The binder in this story covers a patch near the start of maltose O-acetyltransferase from Histomonas meleagridis, where short strands and loops present a row of greasy and aromatic side chains alongside an open stretch of backbone. Both the structures and the binding effects described here are computed, and none comes from a laboratory measurement.

The target: MAKLIGKYYPDLYIEPPFYCDYGINIKPKGNVYFNYNCILLDVCPITIGNNTMFARNVEVYTATRPSDAKTRNSRREYAKPIAISENCWIGGSATICPGVTIGDNIVVADGAVVVKDVPPNCRVAGVPAKIIKRLLLLEADK

The starting design, an 82-residue minibinder: GITFSEFFFLSIKKALKIVKEAEKKDDKPSKTETHELKEGDFRAIIKYSKKKNKVTLKYYRNDKKIAEVFIKVTKSFLKLVQ

Backbone model:
Amino acid sequence: MAKLIGKYYPDLYIEPPFYCDYGINIKPKGNVYFNYNCILLDVCPITIGNNTMFARNVEVYTATRPSDAKTRNSRREYAKPIAISENCWIGGSATICPGVTIGDNIVVADGAVVVKDVPPNCRVAGVPAKIIKRLLLLEADK
Amino acid sequence: GITFSEFFFLSIKKALKIVKEAEKKDDKPSKTETHELKEGDFRAIIKYSKKKNKVTLKYYRNDKKIAEVFIKVTKSFLKLVQ
Repeated sequence: MAKLIGKYYPDLYIEPPFYCDYGINIKPKGNVYFNYNCILLDVCPITIGNNTMFARNVEVYTATRPSDAKTRNSRREYAKPIAISENCWIGGSATICPGVTIGDNIVVADGAVVVKDVPPNCRVAGVPAKIIKRLLLLEADK
Repeated sequence: GITFSEFFFLSIKKALKIVKEAEKKDDKPSKTETHELKEGDFRAIIKYSKKKNKVTLKYYRNDKKIAEVFIKVTKSFLKLVQ
């Protein structure tokens, strides 16, 4: 990421604008890049692993409402944490839904809506997102 | 040296404190709080608008703007800072 954008700050990099609910629950671990117009609704933790990059207009939503109409009409809401692991590419306009864990080395295609956990080393696409390809395991850089 | 992720976290904690203090003793809804955080090569200008229910954080490294973050101050946010 840092080399790709010509910067030597192997750390968090955020293209403006960036939107969040609290900020305090966004937990990047190392080199994390956000392109512009990302929205992270961090009502509860959003953990992001090293070398993960987000394209423009990505939405990460930890908050939801109950499916049952009676419970929802009581105005109850809840949040489920999201974990996105290392070496991921989150494509433009993708949505990551509450409670999802995305494994290492994942490509989320543009426009995908991820509603279920994603095992490592794959590409997912579509609405709802499904595995469309297995990826090779990453080797450590020298 | 401090990383931007570390500085970001410090700036968010300061923003929460700014909102908490502004809500505790300030009853003028038009007041805007502007504060600065500086650590190493990084600076943040943190603005809290009670009227707009918004925190804006503008980030600089060596006087170059590098990021801008917006937080909506909701009732849940205010509950968090108490």

The binder's first helix lies across target Asp11, Leu12, Ile14, Gly23 and Ile24. Its fourth strand pairs with the target's backbone at Phe18 and Cys20, and its second helix meets target Tyr22. Every mutation below is in the binder, and each mutant is compared with the parent, the best design up to that point.

Problem: If Phe77Met were adopted, would it be worth keeping for binding?

Solution: Not especially; predicted binding barely changes. Methionine takes over from phenylalanine in the second helix, resting against target Tyr22, so one hydrophobic side chain seems to stand in for another. Elsewhere, binder Lys13 gains contact with target Ile24, while binder Arg61 stops leaning on target Tyr9. The parent stays.

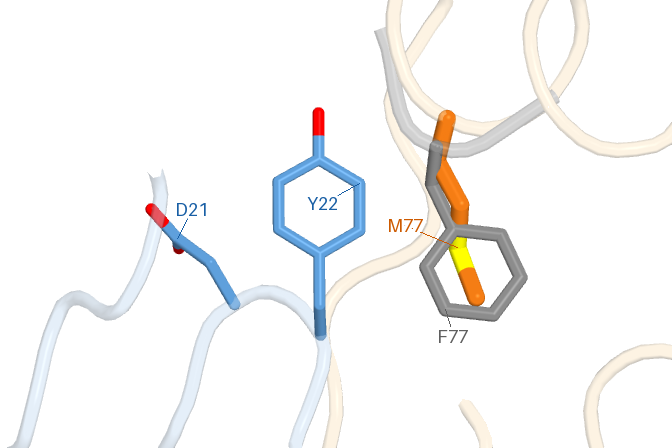
Phe77Met beside target Asp21 and Tyr22, with the old side chain gray, the new one orange and target residues blue. Dashes in these pictures mark polar contacts in a single prediction; the description keeps to bonds found in a majority of the models.

Problem: With Ser76Ile, does the binder become less sticky toward the target?

Solution: Yes, it is predicted to be less sticky. Ser76, in the second helix, only grazes the target's Tyr22 and Glu77. With isoleucine there, the binder cannot be placed reliably. A branched, greasy group may fit poorly where a small polar one sat.

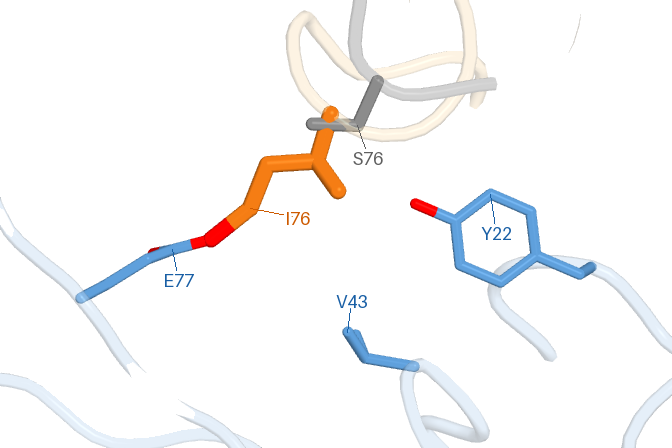
Ser76Ile with target Tyr22, Val43 and Glu77.

Problem: Does Val69Ala reduce binding to the target?

Solution: Yes, predicted binding drops sharply. Val69 sits in the pairing strand, pressed against target Phe18, and the mutant has no dependable bound arrangement. Alanine covers less of an aromatic ring and favors strands less than valine does; either could matter.

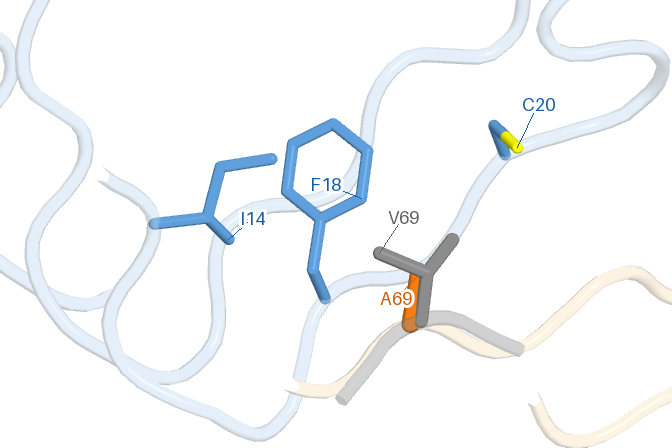
Val69Ala with target Ile14, Phe18 and Cys20.

Problem: Thinking about Ile66Glu for the binder. Worth it?

Solution: Probably not; binding is predicted to fall. Ile66, in the fourth strand, merely brushes target Tyr13 and Ile14, yet glutamate leaves the docking uncertain. Such faint contacts explain little. Perhaps isoleucine helps hold the strand in shape.

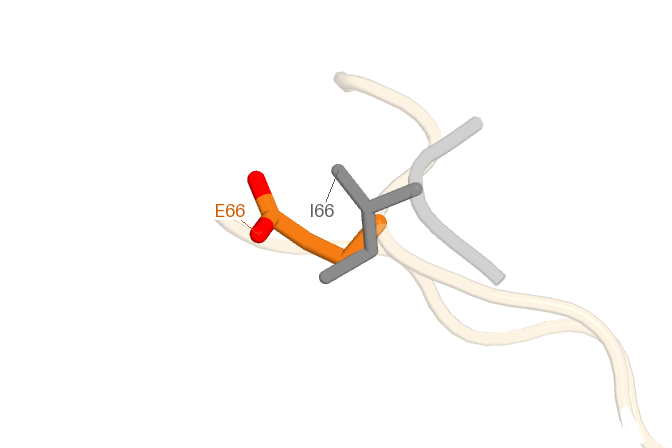
Ile66Glu, with no target residue near enough to draw.

Problem: True or false: the Phe77Leu mutant binds less tightly than the parent.

Solution: False; it is predicted to bind more tightly. Leucine keeps the contact with target Tyr22, and neighboring binder Ser76 now hydrogen-bonds to that tyrosine, although binder Arg61 no longer leans on target Tyr9. Leucine's compact, branched shape may let the helix settle in a way that phenylalanine and methionine do not. This mutant becomes the parent.

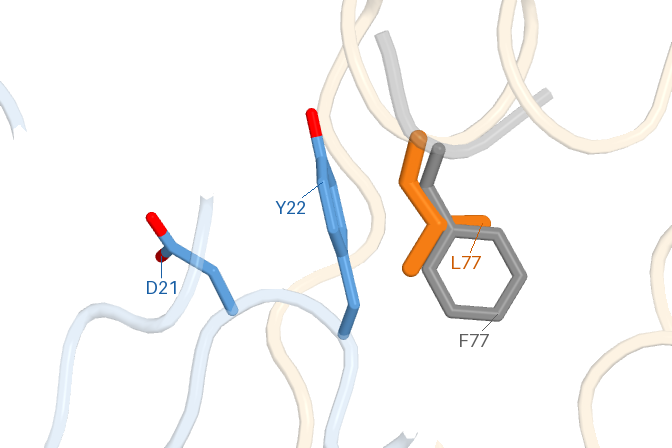
Phe77Leu with target Asp21 and Tyr22.

Problem: If Phe4Tyr + Ile66Gly were adopted, would the pair be worth keeping?

Solution: No, predicted binding declines steeply. In the parent, Phe4 of the first helix lies against target Leu12 and makes a backbone hydrogen bond to target Asp11, while Ile66 skims target Ile14. The mutant's placement is unreliable. Tyrosine adds a hydroxyl to a greasy contact and glycine can loosen a strand, but their effects cannot be separated here.

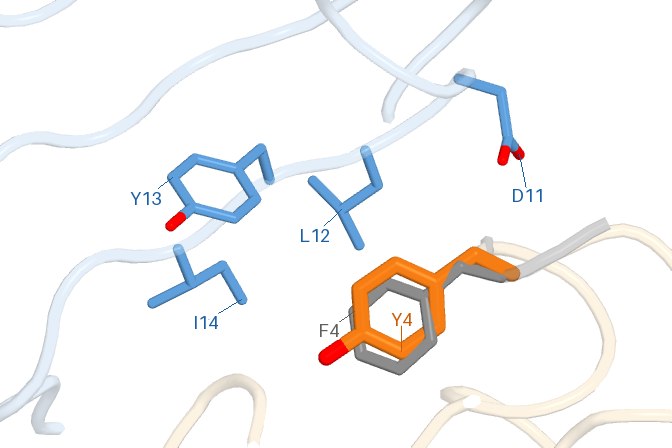
Phe4Tyr with target Asp11, Leu12, Tyr13 and Ile14.

Problem: Does Lys13Phe + Ile71Tyr make the binder less sticky?

Solution: Yes, much less sticky, according to the prediction. Lys13 in the first helix lightly touches target Ile24, and Ile71 in the fourth strand nestles against target Cys20 and Tyr22. With aromatic rings at both positions, no convincing complex emerges. Crowding is plausible, though this pair alone cannot say where.

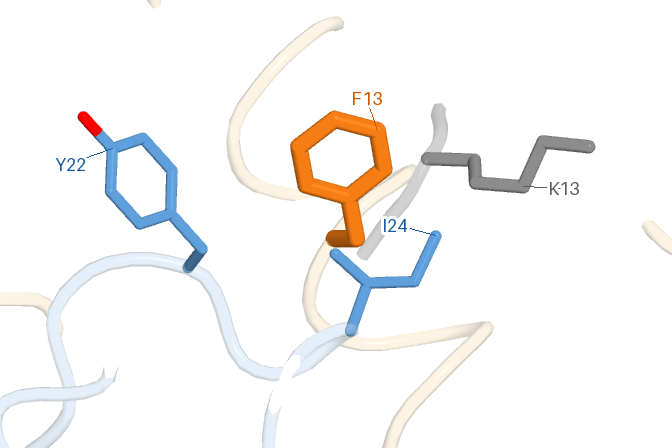
Lys13Phe with target Tyr22 and Ile24.

Problem: Does Lys13Phe by itself reduce binding?

Solution: Yes, by a large predicted margin. The light touch on target Ile24 again gives way to an uncertain placement. Phenylalanine might seem a natural partner for isoleucine, but this spot may need lysine's flexibility or its water-friendly tip. This mutation is enough to cause a large loss, which leaves the effect of Ile71Tyr unknown.

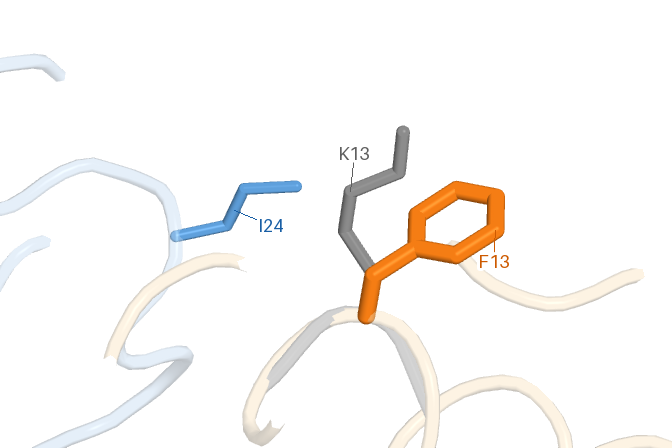
Lys13Phe with target Ile24.

Problem: Thinking about Val69Phe. Worth it?

Solution: Probably not; a large fall in binding is predicted. Valine's contact with target Phe18 is exchanged for a complex that cannot be modelled with confidence. Since both a smaller and a larger side chain fare badly, the space beside that ring seems to be about valine-sized.

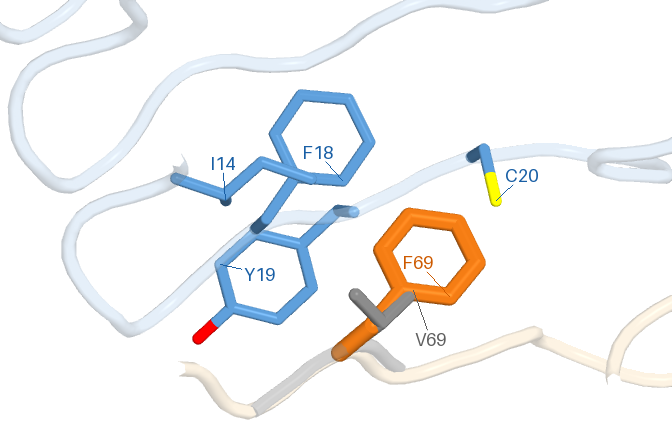
Val69Phe laid onto the parent's pose, with target Ile14, Phe18, Tyr19 and Cys20.

Problem: True or false: the Ser76Leu mutant binds less tightly than the parent.

Solution: True, and the predicted loss is large. Leucine cannot make serine's hydrogen bond to target Tyr22, and the binder's position becomes doubtful. Isoleucine also hurt before that bond appeared, so greasy bulk is probably part of the trouble.

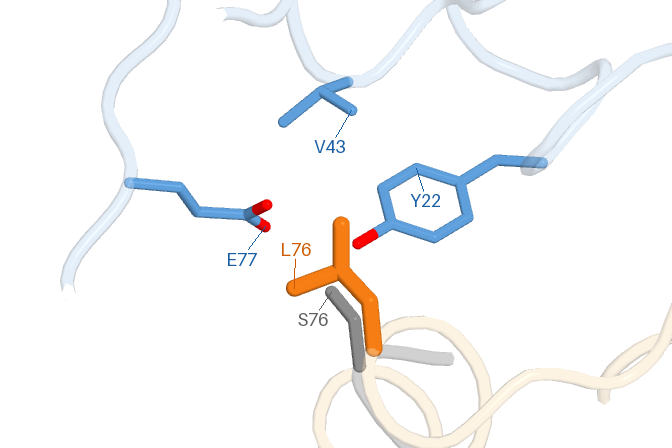
Ser76Leu with target Tyr22, Val43 and Glu77.

Problem: Would Ser5Arg be worth keeping for binding?

Solution: Yes, predicted binding improves. Ser5, in the first helix, touches target Leu12 and hydrogen-bonds to target Asp11 through both backbone and side chain. Arginine keeps the backbone bond, gives up the side-chain bond and the Leu12 contact, and lies along Asp11 while reaching target Pro28. That extra reach may be the benefit. A positive charge also suits an acidic neighbor, though no salt bridge appears. This is the new parent.

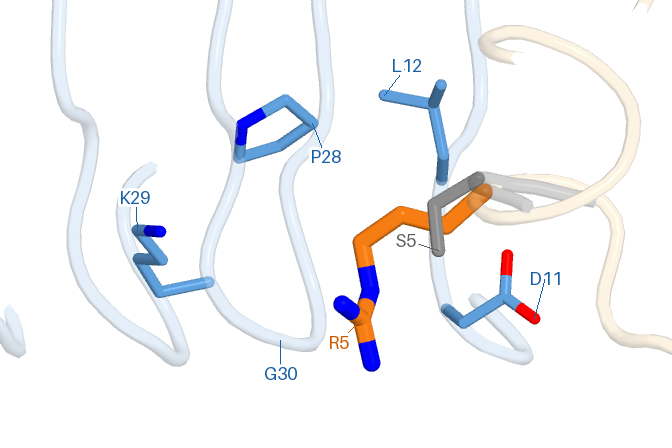
Ser5Arg with target Asp11, Leu12, Pro28, Lys29 and Gly30.

Problem: With Ile12Val + Lys13Arg, does the binder become less sticky?

Solution: No, it is predicted to be about equally sticky. Valine preserves isoleucine's contacts with target Gly23 and Ile24. Lys13 rests on Ile24 in this parent, whereas arginine finds no lasting partner. Both swaps keep the original chemistry, which may be why the pair is tolerated. Neither is carried forward.

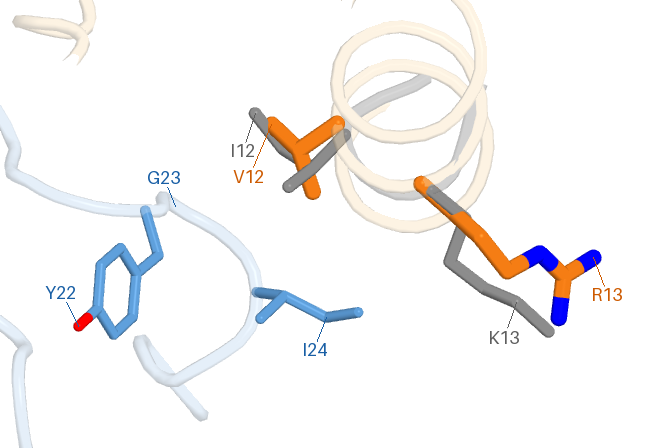
Ile12Val + Lys13Arg with target Tyr22, Gly23 and Ile24.

Problem: Does Leu77Glu reduce binding?

Solution: Yes, it reduces predicted binding. Glutamate abandons leucine's contact with target Tyr22, and binder Ser76 and Leu80 lose hold of that residue too. Binder Arg5 picks up target Leu12, Ile71 picks up target Tyr22, and Lys72 pairs with the backbone of target Cys20, but these gains evidently fall short. A carboxylate is probably a poor substitute for leucine against an aromatic ring.

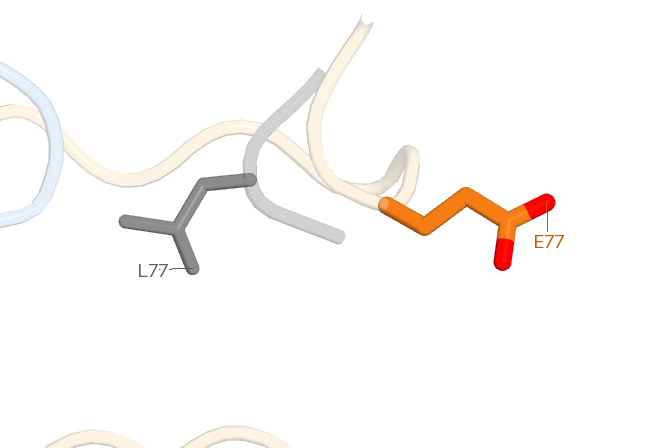
Leu77Glu, with the old binder laid onto the new pose and no target residue near enough to draw.

Problem: Thinking about Ile71Val. Worth it?

Solution: Probably not; binding is expected to weaken. Valine keeps isoleucine's contact with target Cys20 and adds one with target Tyr22, while binder Lys72 gains a backbone hydrogen bond to Cys20. However, binder Ser76 loses its bond to Tyr22. The shorter side chain may shift this corner unfavorably despite the new contacts.

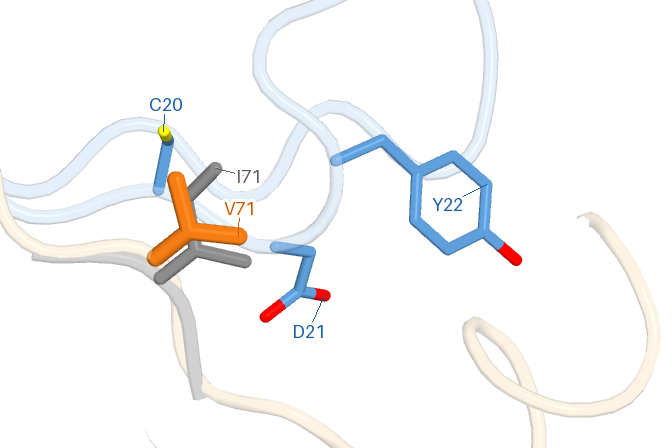
Ile71Val with target Cys20, Asp21 and Tyr22.

Problem: True or false: the Phe70Tyr + Leu77Lys mutant binds less tightly than the parent.

Solution: True, in the prediction. Tyr70, in the pairing strand, matches phenylalanine's contacts with target Pro17 and Tyr19 and its backbone bonds to target Phe18 and Cys20. Lys77 still touches target Tyr22, adding a backbone hydrogen bond to it and a salt bridge with target Asp21. Binder Val81 also reaches Tyr22, but Ser76 loses its bond there once more. Lysine is the likelier culprit, since the contacts change around it, although the pair does not prove that.

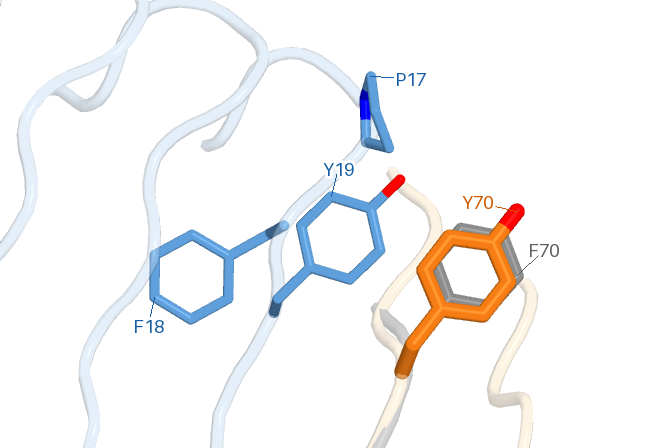
Phe70Tyr with target Pro17, Phe18 and Tyr19.

Problem: If Ala67Ser + Phe70Tyr were adopted, would the pair be worth keeping?

Solution: Yes, binding is predicted to improve. Ala67, in the fourth strand, scarcely meets target Ile14, whereas serine hydrogen-bonds to that residue's backbone. Tyr70 again preserves phenylalanine's contacts, and binder Thr3 loses a hydrogen bond to target Asp11. A small hydroxyl satisfying a backbone group is an appealing explanation, but neither mutation is tested alone. Both go into the new parent.

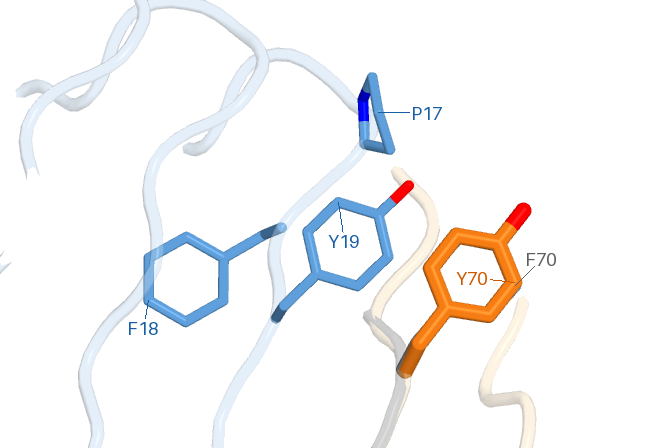
Phe70Tyr, from the Ala67Ser + Phe70Tyr mutant, with target Pro17, Phe18 and Tyr19.

Problem: Does Asp63Gly leave the binder less sticky?

Solution: No, predicted stickiness is about the same. Position 63 lies in a loop, where glycine is often comfortable, and neither residue makes lasting contact with the target. The parent keeps its aspartate.

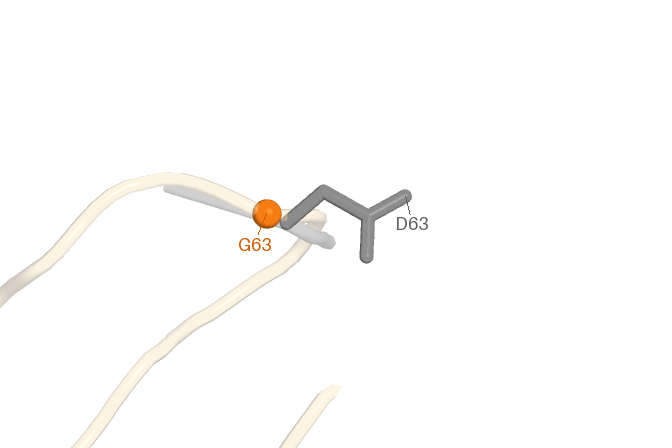
Asp63Gly, with no target residue near enough to draw.

Problem: Does Lys13Leu reduce binding?

Solution: Yes, the computed binding is weaker. Leucine touches target Ile24 as lysine does, and binder Thr3 regains its hydrogen bond to target Asp11, so the contacts do not explain the loss. With phenylalanine also unfavorable and arginine tolerated in a pair, position 13 seems to prefer a long, charged side chain.

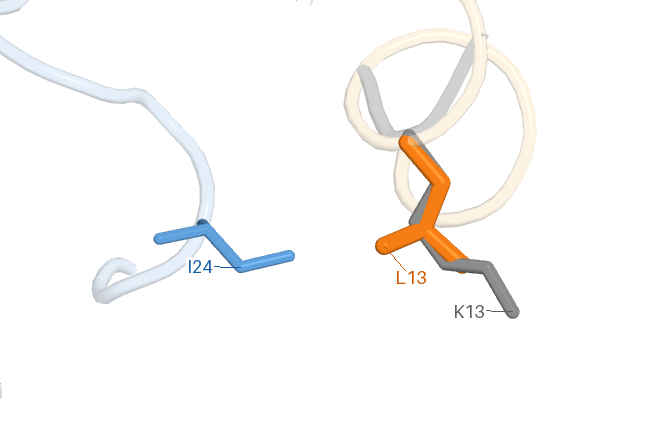
Lys13Leu with target Ile24.

Problem: Thinking about Leu80Met. Worth it?

Solution: Not for binding; little change is expected. Both side chains rest against target Tyr22 from the second helix, and their similar size and greasiness probably make them interchangeable here. Leucine stays.

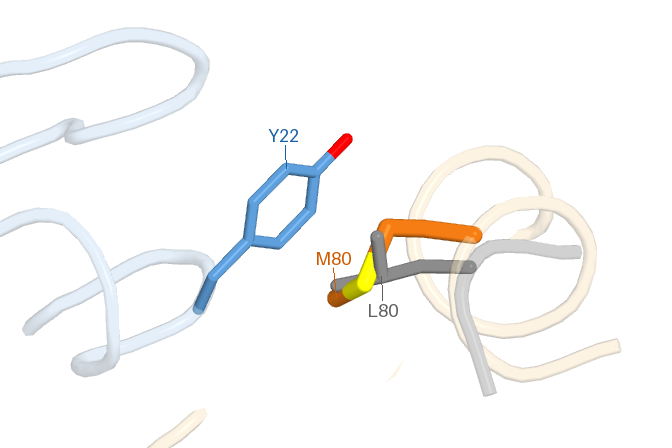
Leu80Met with target Tyr22.

The best design overall carries Ser5Arg + Ala67Ser + Phe70Tyr + Phe77Leu. It is predicted to bind far better than the starting design, and its interface is modelled with confidence.

The final sequence: GITFREFFFLSIKKALKIVKEAEKKDDKPSKTETHELKEGDFRAIIKYSKKKNKVTLKYYRNDKKISEVYIKVTKSLLKLVQ

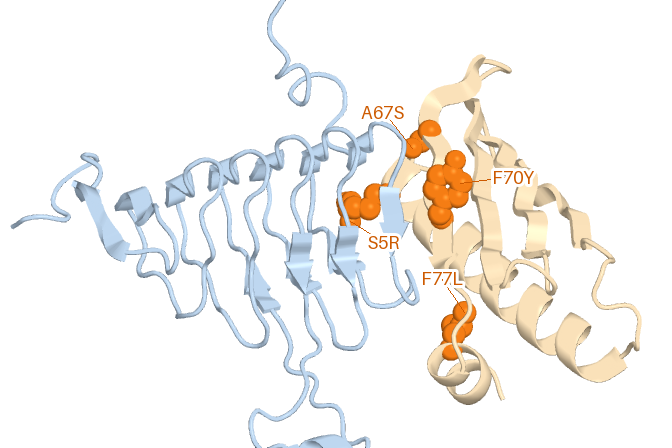
The whole final complex, with the target pale blue, the binder pale orange and the side chains that differ from the start shown as orange spheres.

So what does this target want? The predictions favor a binder strand that pairs with the backbone of target Phe18 and Cys20, using valine at 69 against Phe18, an aromatic ring at 70 over Pro17 and Tyr19, and isoleucine at 71 against Cys20. Serine at 67, bonded to the backbone of target Ile14, is favored in combination with Tyr70.

On one side of that strand, the binder's Phe4 and Phe8 cover target Leu12 and Ile14, while Phe9, Ile12 and Leu16 gather around target Ile24. Arginine is favored at 5, reaching target Pro28, and lysine suits 13. On the other side, target Tyr22 is best served by a small hydrogen-bonding serine at binder position 76, leucine at 77, and leucine or methionine at 80.

The predictions argue against resizing binder Val69, shortening Ile71, putting greasy bulk at 13 or 76, and swapping Ile66 for glutamate. They also discourage charge at 77, clearly for glutamate and probably for lysine. Around target Tyr22, the modelled preference is to preserve the bond from binder Ser76, since every mutant that loses it fares worse, even when it gains other contacts.